# Side-chain replacements in a minibinder against the ATP synthase epsilon chain

The target is the ATP synthase epsilon chain from Planctomycetaceae.

Target sequence: MAAEGPLRLVVVTPEKTVLEQDVVSLRFALYDGQIGILPGRAPLLGRLGYGELQYTDPSGNSHSYFIDGGFVQVNGPVVSILTNQAIPAEKVDADAAQSKLEELNASRPSTDEEFAAKDRDLLRTRQMIAVGKRF

Starting binder sequence: MKNVFRKMYSKIMDVVMYTHILATNPLVSEFLPEQLSIVDKLKEIMSKEELSEEDKKEFFKILKEIDKLEERAIKKVANQ

Computed backbone of the complex, before any changes:
């Protein structure tokens, strides 16, 4: 019988390790809009989008975080999520995110960089609202 | 938060995280010297309390250099 261990999920921000534990499965948003799923299909090194990191612990309980972009790397059983922010879904302030969305919609970019920044901020904010509403 | 490019903060943090990847991931560590050179340019700009419009333009130019380096590194891993 082949021995299988759980995956080891490590989530870090520049300031600290937010989470380190064994997980049975996980899924996360990639920068191009696709969903990474482990065990299964995910790049060994990839750029994260904005959205939900969901994982199942060894007891079968599901957990969710909002991930604010960053990078994922896979080295054997170890999956490292490096992100600017990792917020437990139940702590996401959906009302504040809605207010930010309204502010962004009113903004008027004038350069290519400003248009690109607005597009990313809109996507991030919409994903934050979506994650916060589920909890 | 510090009073530096608040709208650009997430981009600076991406650079920090990516530099860590290059320092710790042997598949892409060959890109670390180039990345560190680019980071030094960013540190010079970010040391200022107020940024001129020329400084902001240079900041975005440097980010484009980092994006290109990142693309090269990710493509290398995809070919592994």
């Amino acid at each position: 019988m082949a021995a299988e261990g759980p995956l080891r999920l490590v989530v870090v921000t520049p300031e600290k390790t937010v989470l380190e534990q064994d997980v049975v499965s996980l899924r996360f948003a990639l920068y191009d809009g696709q969903i990474g799923i482990l065990p299964g299909r995910a790049p060994l090194l990839g750029r994260l989008g904005y959205g939900e990191l969901q994982y199942t612990d060894p007891s079968g309980n599901s957990h969710s975080y909002f991930i604010d972009g960053g990078f994922v790397q896979v080295n054997g059983p170890v999956v490292s999520i490096l992100t600017n922010q990792a917020i437990p879904a139940e702590k996401v302030d959906a009302d504040a995110a809605q207010s930010k969305l309204e502010e962004l919609n009113a903004s008027r970019p004038s350069t290519d960089e400003e248009f690109a920044a607005k597009d990313r901020d809109l996507l991030r904010t919409r994903q934050m609202i979506a994650v916060g509403k589920r909890f | 938060m510090k009073n530096v490019f608040r709208k650009m903060y997430s981009k600076i943090m991406d650079v920090v995280m990516y530099t860590h990847i290059l320092a710790t991931n042997p598949l892409v560590s060959e890109f670390l010297p180039e990345q560190l050179s680019i980071v030094d340019k960013l540190k010079e700009i970010m040391s200022k309390e107020e940024l001129s419009e020329e400084d902001k333009k240079e900041f975005f130019k440097i980010l484009k250099e980092i994006d290109k380096l990142e693309e090269r590194a990710i493509k290398k891993v995809a070919n592994q």

All structures and changes in binding described here are computed, and none has been tested by experiment.

## 1. What does D67→N do in the binder's third helix?

Predicted affinity is far lower than for the starting design. Binder D67 forms a salt bridge with target R47, and with asparagine there the binder has no reliable placement. Asparagine is about the same size but neutral, which suggests that the negative charge matters here.

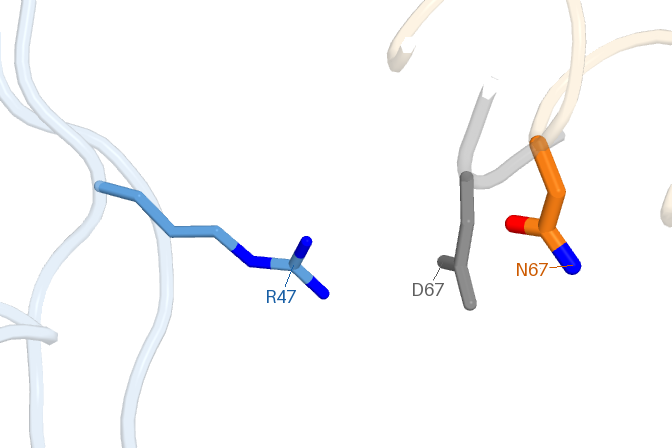
D67→N beside target R47, with the old side chain in gray, the new one in orange and the target in blue. Each close-up shows one of several predicted models, with close polar atoms joined by dashes; some don't hold up in repeat predictions, and the text doesn't count them.

## 2. How does N25→F fare in a binder loop?

This design is a much poorer predicted binder than the start. Binder N25 makes a hydrogen bond to target Q73, which a phenyl ring cannot reproduce. No convincing complex emerges, perhaps because of the lost bond, the added bulk or both.

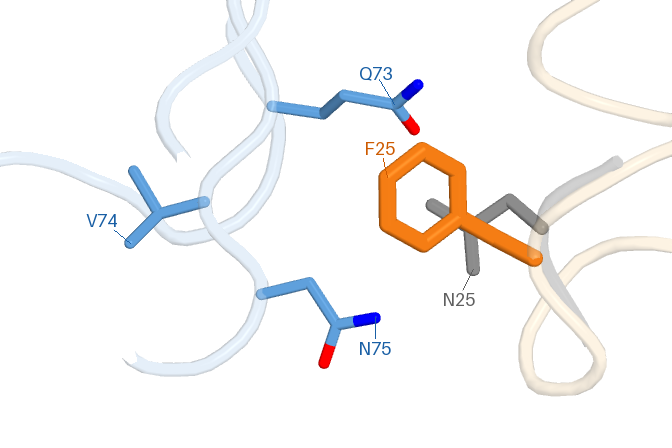
N25→F laid onto the earlier pose, near target Q73, V74 and N75.

## 3. What about V28→Y, further along the loop?

Again predicted affinity is far lower. Binder V28 rests against target L45, whereas the tyrosine design cannot be positioned with confidence. A large ring with a polar tip may fit badly where a small hydrophobic side chain sat.

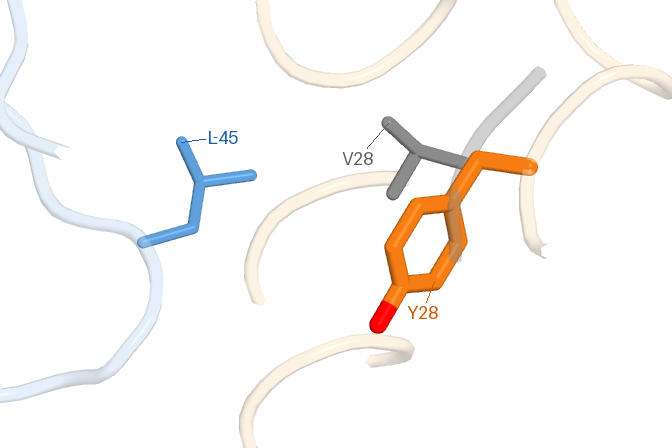
V28→Y laid onto the earlier pose, beside target L45.

## 4. What happens with N25→S?

It gives a poorer predicted binder, though the drop is smaller than with phenylalanine. The binding mode is uncertain here too. Serine is polar but shorter than asparagine, so the two replacements together suggest that bonding to target Q73 takes both polarity and reach.

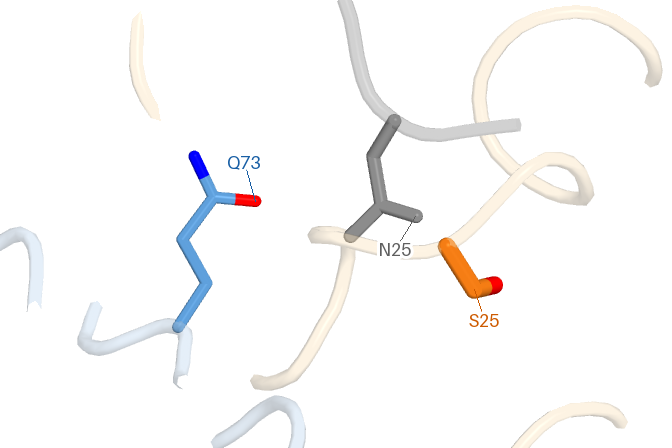
N25→S laid onto the earlier pose, beside target Q73.

## 5. What follows from K11→Y/M17→N in the first helix?

Predicted affinity is much lower, so the start remains the best design so far. Binder K11 lies near the like charges of target R47 and R120, while binder M17 packs against target F71, L82 and T83. The new design has no dependable pose. Losing methionine's packing may outweigh any relief of repulsion, but the two effects cannot be separated.

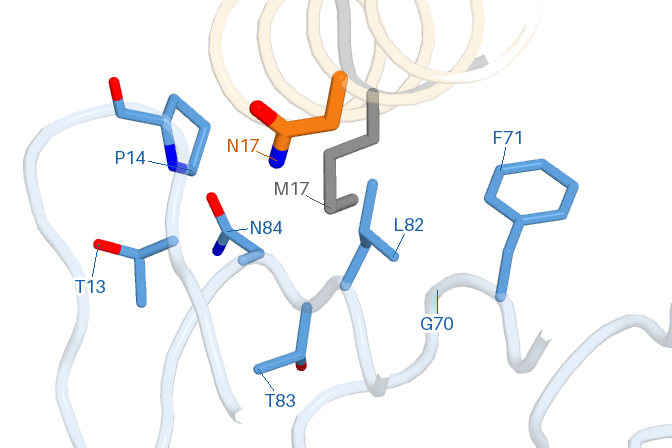
M17→N laid onto the earlier pose, among target residues including P14, F71, L82 and T83.

## 6. How does Y18→M, in the same helix, compare?

Predicted affinity is far higher, and this becomes the best design so far. Methionine lies against target F71, as tyrosine did. Binder D14 now also touches F71 and binder I21 reaches target Q73, while binder E70 loses its packing against target R47. A slimmer, flexible side chain plausibly lets the helix settle more closely around the target's ring.

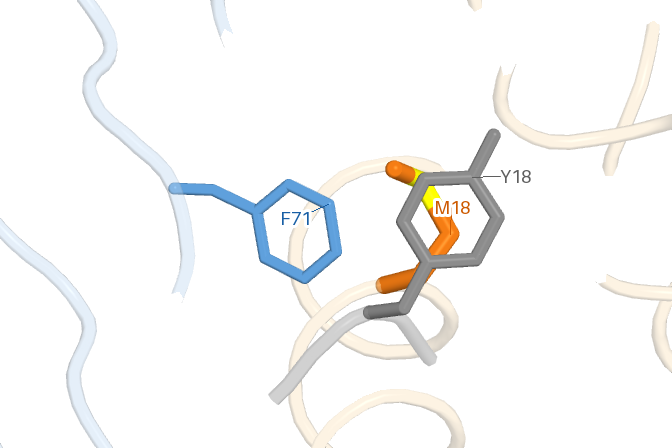
Y18→M beside target F71.

## 7. With M18 carried forward, what does I74→K do?

The result is a far poorer predicted binder. I74, in the binder's third helix, contacts target L45, and with lysine no clear docking arrangement is found. The likely cost is placing a charge against a hydrophobic surface.

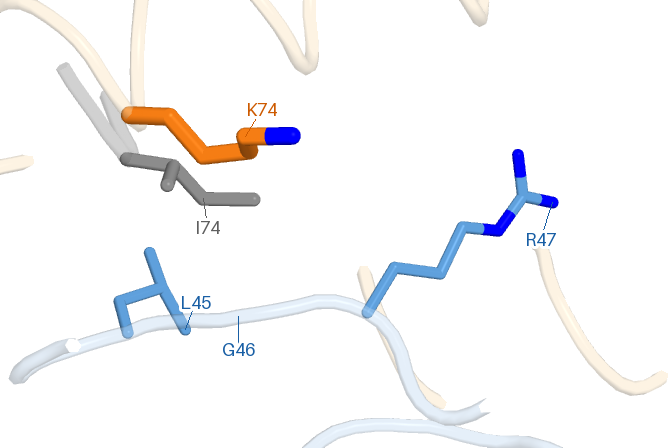
I74→K near target L45, G46 and R47.

## 8. What is the effect of M17→D?

It leaves predicted affinity much lower. In the best design so far, binder M17 nestles among target P14, F71, L82 and T83; with aspartate, the complex is no longer reliably modeled. A short, charged side chain probably cannot fill this largely nonpolar site and is costly to strip of water.

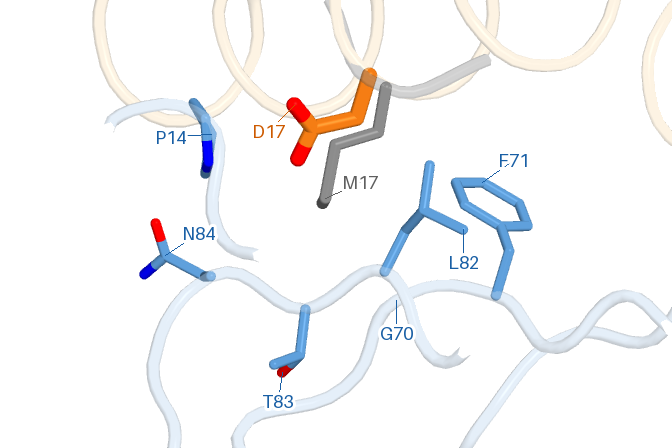
M17→D laid onto the earlier pose, among target residues including P14, F71, L82 and T83.

## 9. How does F60→R play out in the third helix?

This is a poorer predicted binder. Binder F60 leans on target E113. Arginine could in principle pair with that glutamate, yet it only grazes it, and binder M17 loses contact with target P14. Opposite charges apparently offer little unless the geometry brings them together.

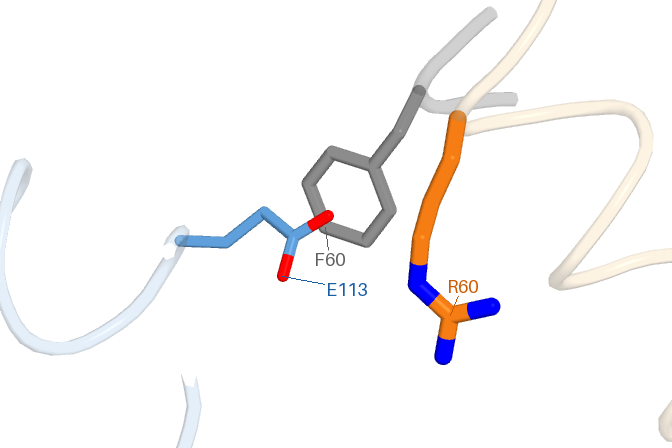
F60→R beside target E113.

## 10. What comes of L27→E in the loop?

Predicted affinity is far lower. Binder L27 only brushes target L44, yet the glutamate design has no trustworthy placement. So light a contact does not explain the size of the loss, although a charge may be unwelcome near the target's leucines.

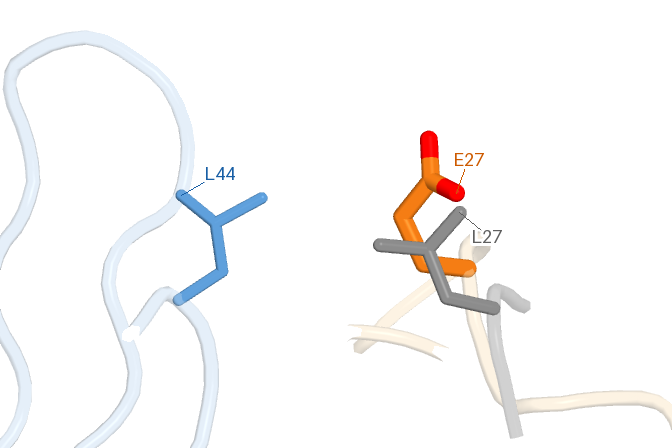
L27→E beside target L44.

## 11. What do N3→K/I66→Y do together?

They make a better predicted binder, and both are carried forward. Binder position 3, in the first helix, has no lasting target contact before or after. In the third helix, Y66 lightly touches target F71 where isoleucine made no steady contact, and binder E70 regains its packing against target R47. These contacts may help, but neither replacement can be credited alone.

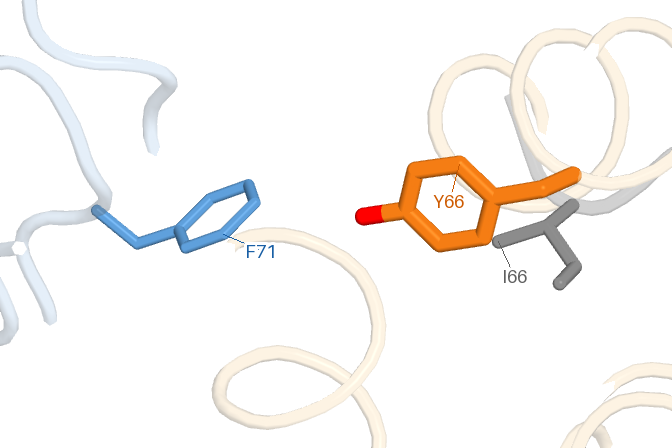
I66→Y near target F71.

## 12. Where does Y66→I/A73→L take the design?

Predicted affinity is much lower than for design 11. Binder position 66 gives up its light touch on target F71, while binder L73 presses on target L45, which alanine hardly reached. Binder L27 and V28 gain packing against target L44 and L45 respectively, but binder D14 loses target F71 and binder I21 loses target Q73. The pair may favor the leucine patch at the first helix's expense.

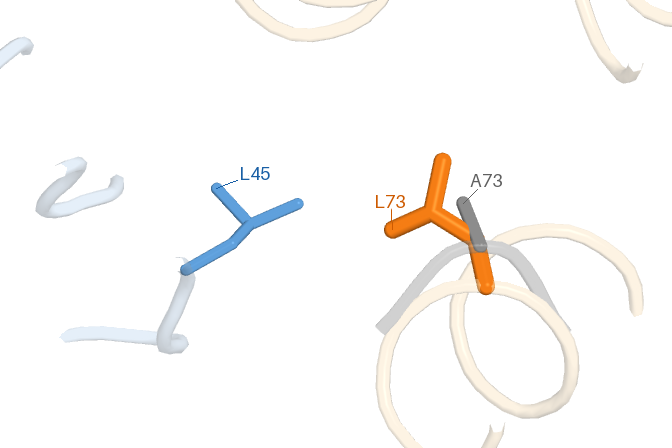
A73→L beside target L45.

## 13. How about D14→E/I74→F, in the first and third helices?

This pair yields a far poorer predicted binder. Binder E14 keeps the salt bridge to target R47 but lacks aspartate's contact with target F71. Binder F74 retains target L45 and adds target G46 and F71. A wider footprint thus guarantees nothing, though this design alone cannot show which replacement is responsible.

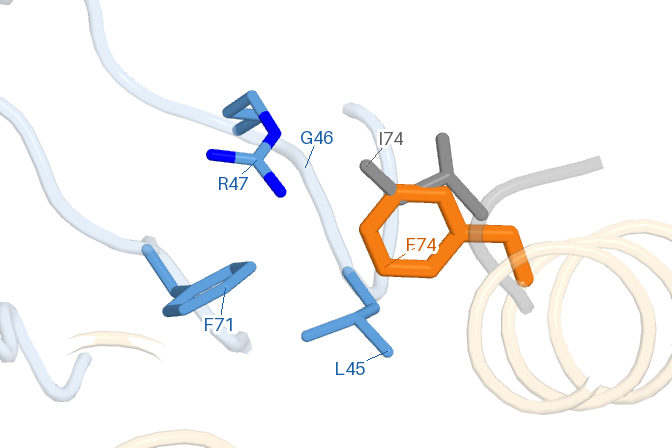
I74→F among target L45, G46, R47 and F71.

## 14. What does E70→N change in the third helix?

Predicted affinity ends up far lower. Binder E70 forms a salt bridge with target R47 and lies against both R47 and F71. Asparagine keeps only the F71 contact, and the binder shifts on the target. Glutamate's charge and length seem to help hold the orientation.

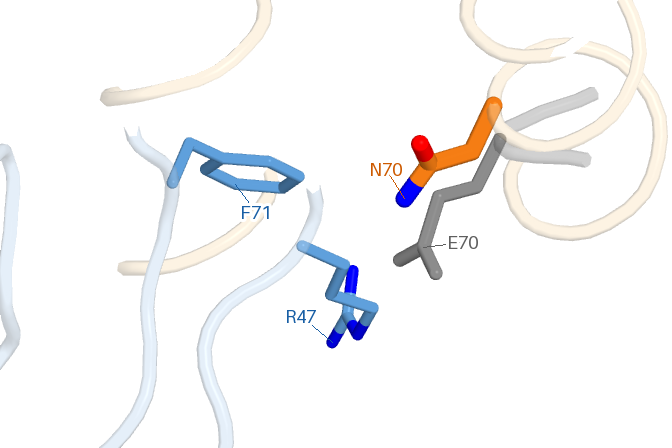
E70→N near target R47 and F71.

## 15. What results from N25→L/I74→D?

The design is a much poorer predicted binder, with no well-defined pose. Leucine cannot make binder N25's hydrogen bond to target Q73, and aspartate puts a charge where binder I74 met target L45. Either could be harmful, in keeping with the earlier replacements at these positions.

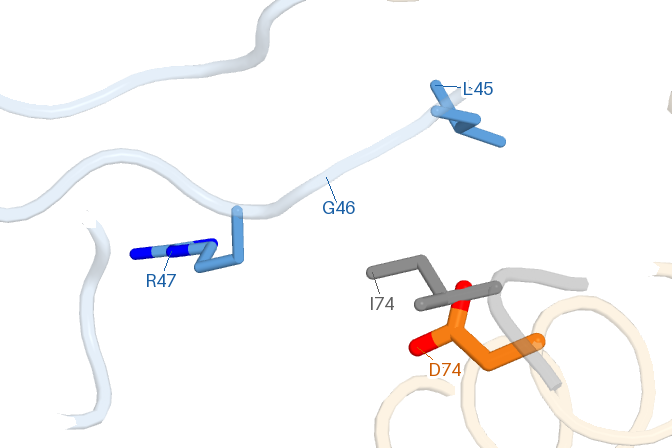
I74→D laid onto the earlier pose, near target L45, G46 and R47.

## 16. How does the first helix respond to I21→S?

Predicted affinity is far lower. Binder I21 spans target L45, F71, Q73 and L82, and with serine the binder's position becomes uncertain. A small polar side chain presumably leaves this mostly hydrophobic surface uncovered.

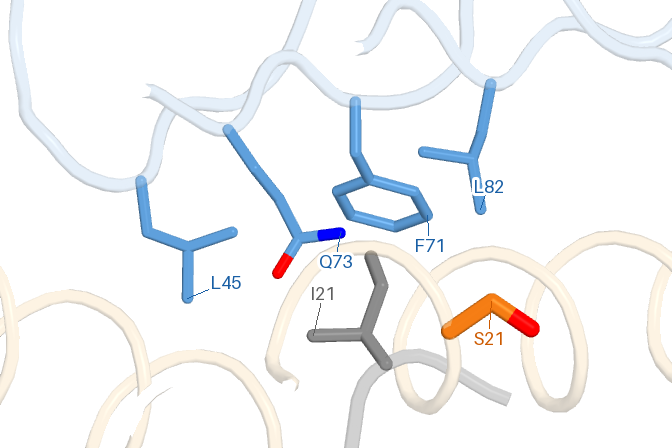
I21→S laid onto the earlier pose, among target L45, F71, Q73 and L82.

## 17. What does D14→E do on its own?

It produces a far poorer predicted binder. The salt bridge to target R47 survives, but binder position 14 loses target F71 and binder M17 loses target P14. With the charge unchanged, one extra methylene appears to disturb the fit. This replacement could therefore account for design 13, leaving the effect of I74→F unresolved.

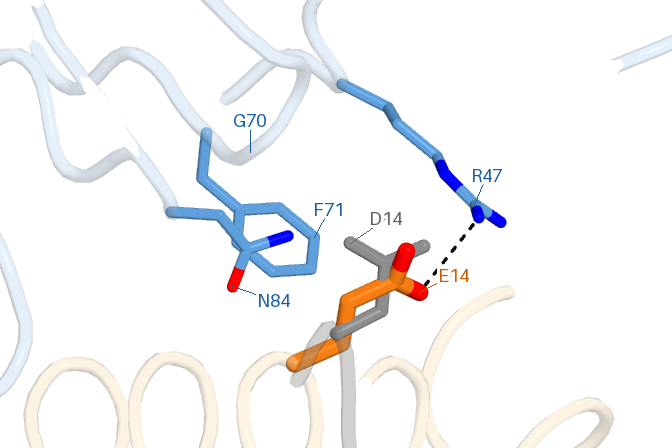
D14→E near target R47, G70, F71 and N84.

## 18. What happens with M8→N, early in the first helix?

Predicted affinity is higher, making this the best design so far. Binder M8 only skims target A117 and R120. Asparagine forms a hydrogen bond to R120, and binder K11 now packs against that arginine too. A defined polar contact seems to suit this charged spot better than a loose hydrophobic one.

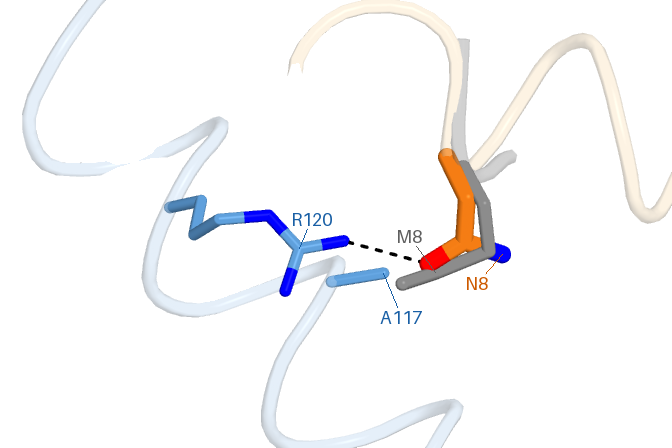
M8→N near target A117 and R120.

## 19. With N8 in place, how does M13→W fare?

Tryptophan makes a poorer predicted binder. M13, in the binder's first helix, contacts target P14 and N84. W13 keeps only P14, and binder M17 loses its own contact with that proline. The rigid ring may be too bulky to share the space.

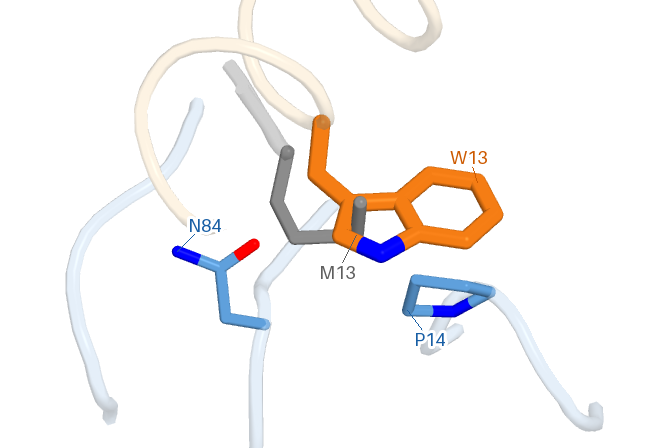
M13→W near target P14 and N84.

## What does this target want from a binder?

The best design overall is design 18, which carries N3→K/M8→N/Y18→M/I66→Y. Its predicted affinity is far higher than that of the start, and its interface is modeled with confidence.

Final binder sequence: MKKVFRKNYSKIMDVVMMTHILATNPLVSEFLPEQLSIVDKLKEIMSKEELSEEDKKEFFKILKEYDKLEERAIKKVANQ

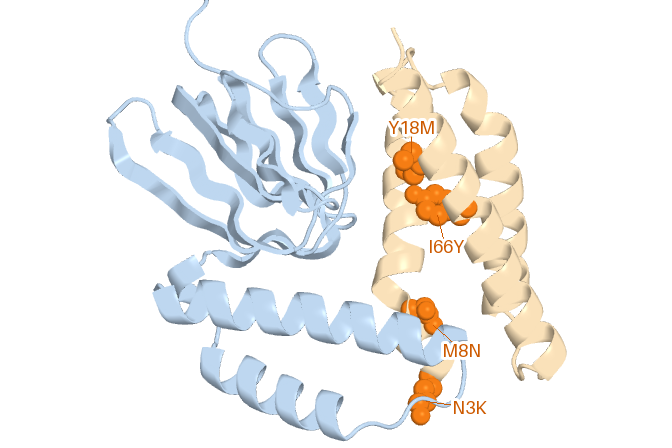
The final complex, with the target in pale blue, the binder in pale orange and the side chains that differ from the start as orange spheres.

The predictions favor hydrophobic cover for target P14, L44, L45, F71 and L82. Binder M13, M17, M18 and I21 supply it from the first helix, and I74 and V77 from the third. Methionine is preferred to the large aromatic tried at each of positions 13 and 18.

Around that core, they favor polar side chains of the proper length: binder D14 and E70 for target R47, binder N25 for target Q73, and binder N8 for target R120. Binder D67 and V28 are preferred in the starting design, although neither is a main contact in the final one. Binder F60 does better than arginine against target E113, and binder K3 and Y66 are supported only as a pair.

On the binder, the predictions argue against charges such as D17, E27 and K74, a small polar residue at 21, a longer acid at 14, asparagine in place of the acids at 67 and 70, and bulky rings at loop positions 25 and 28.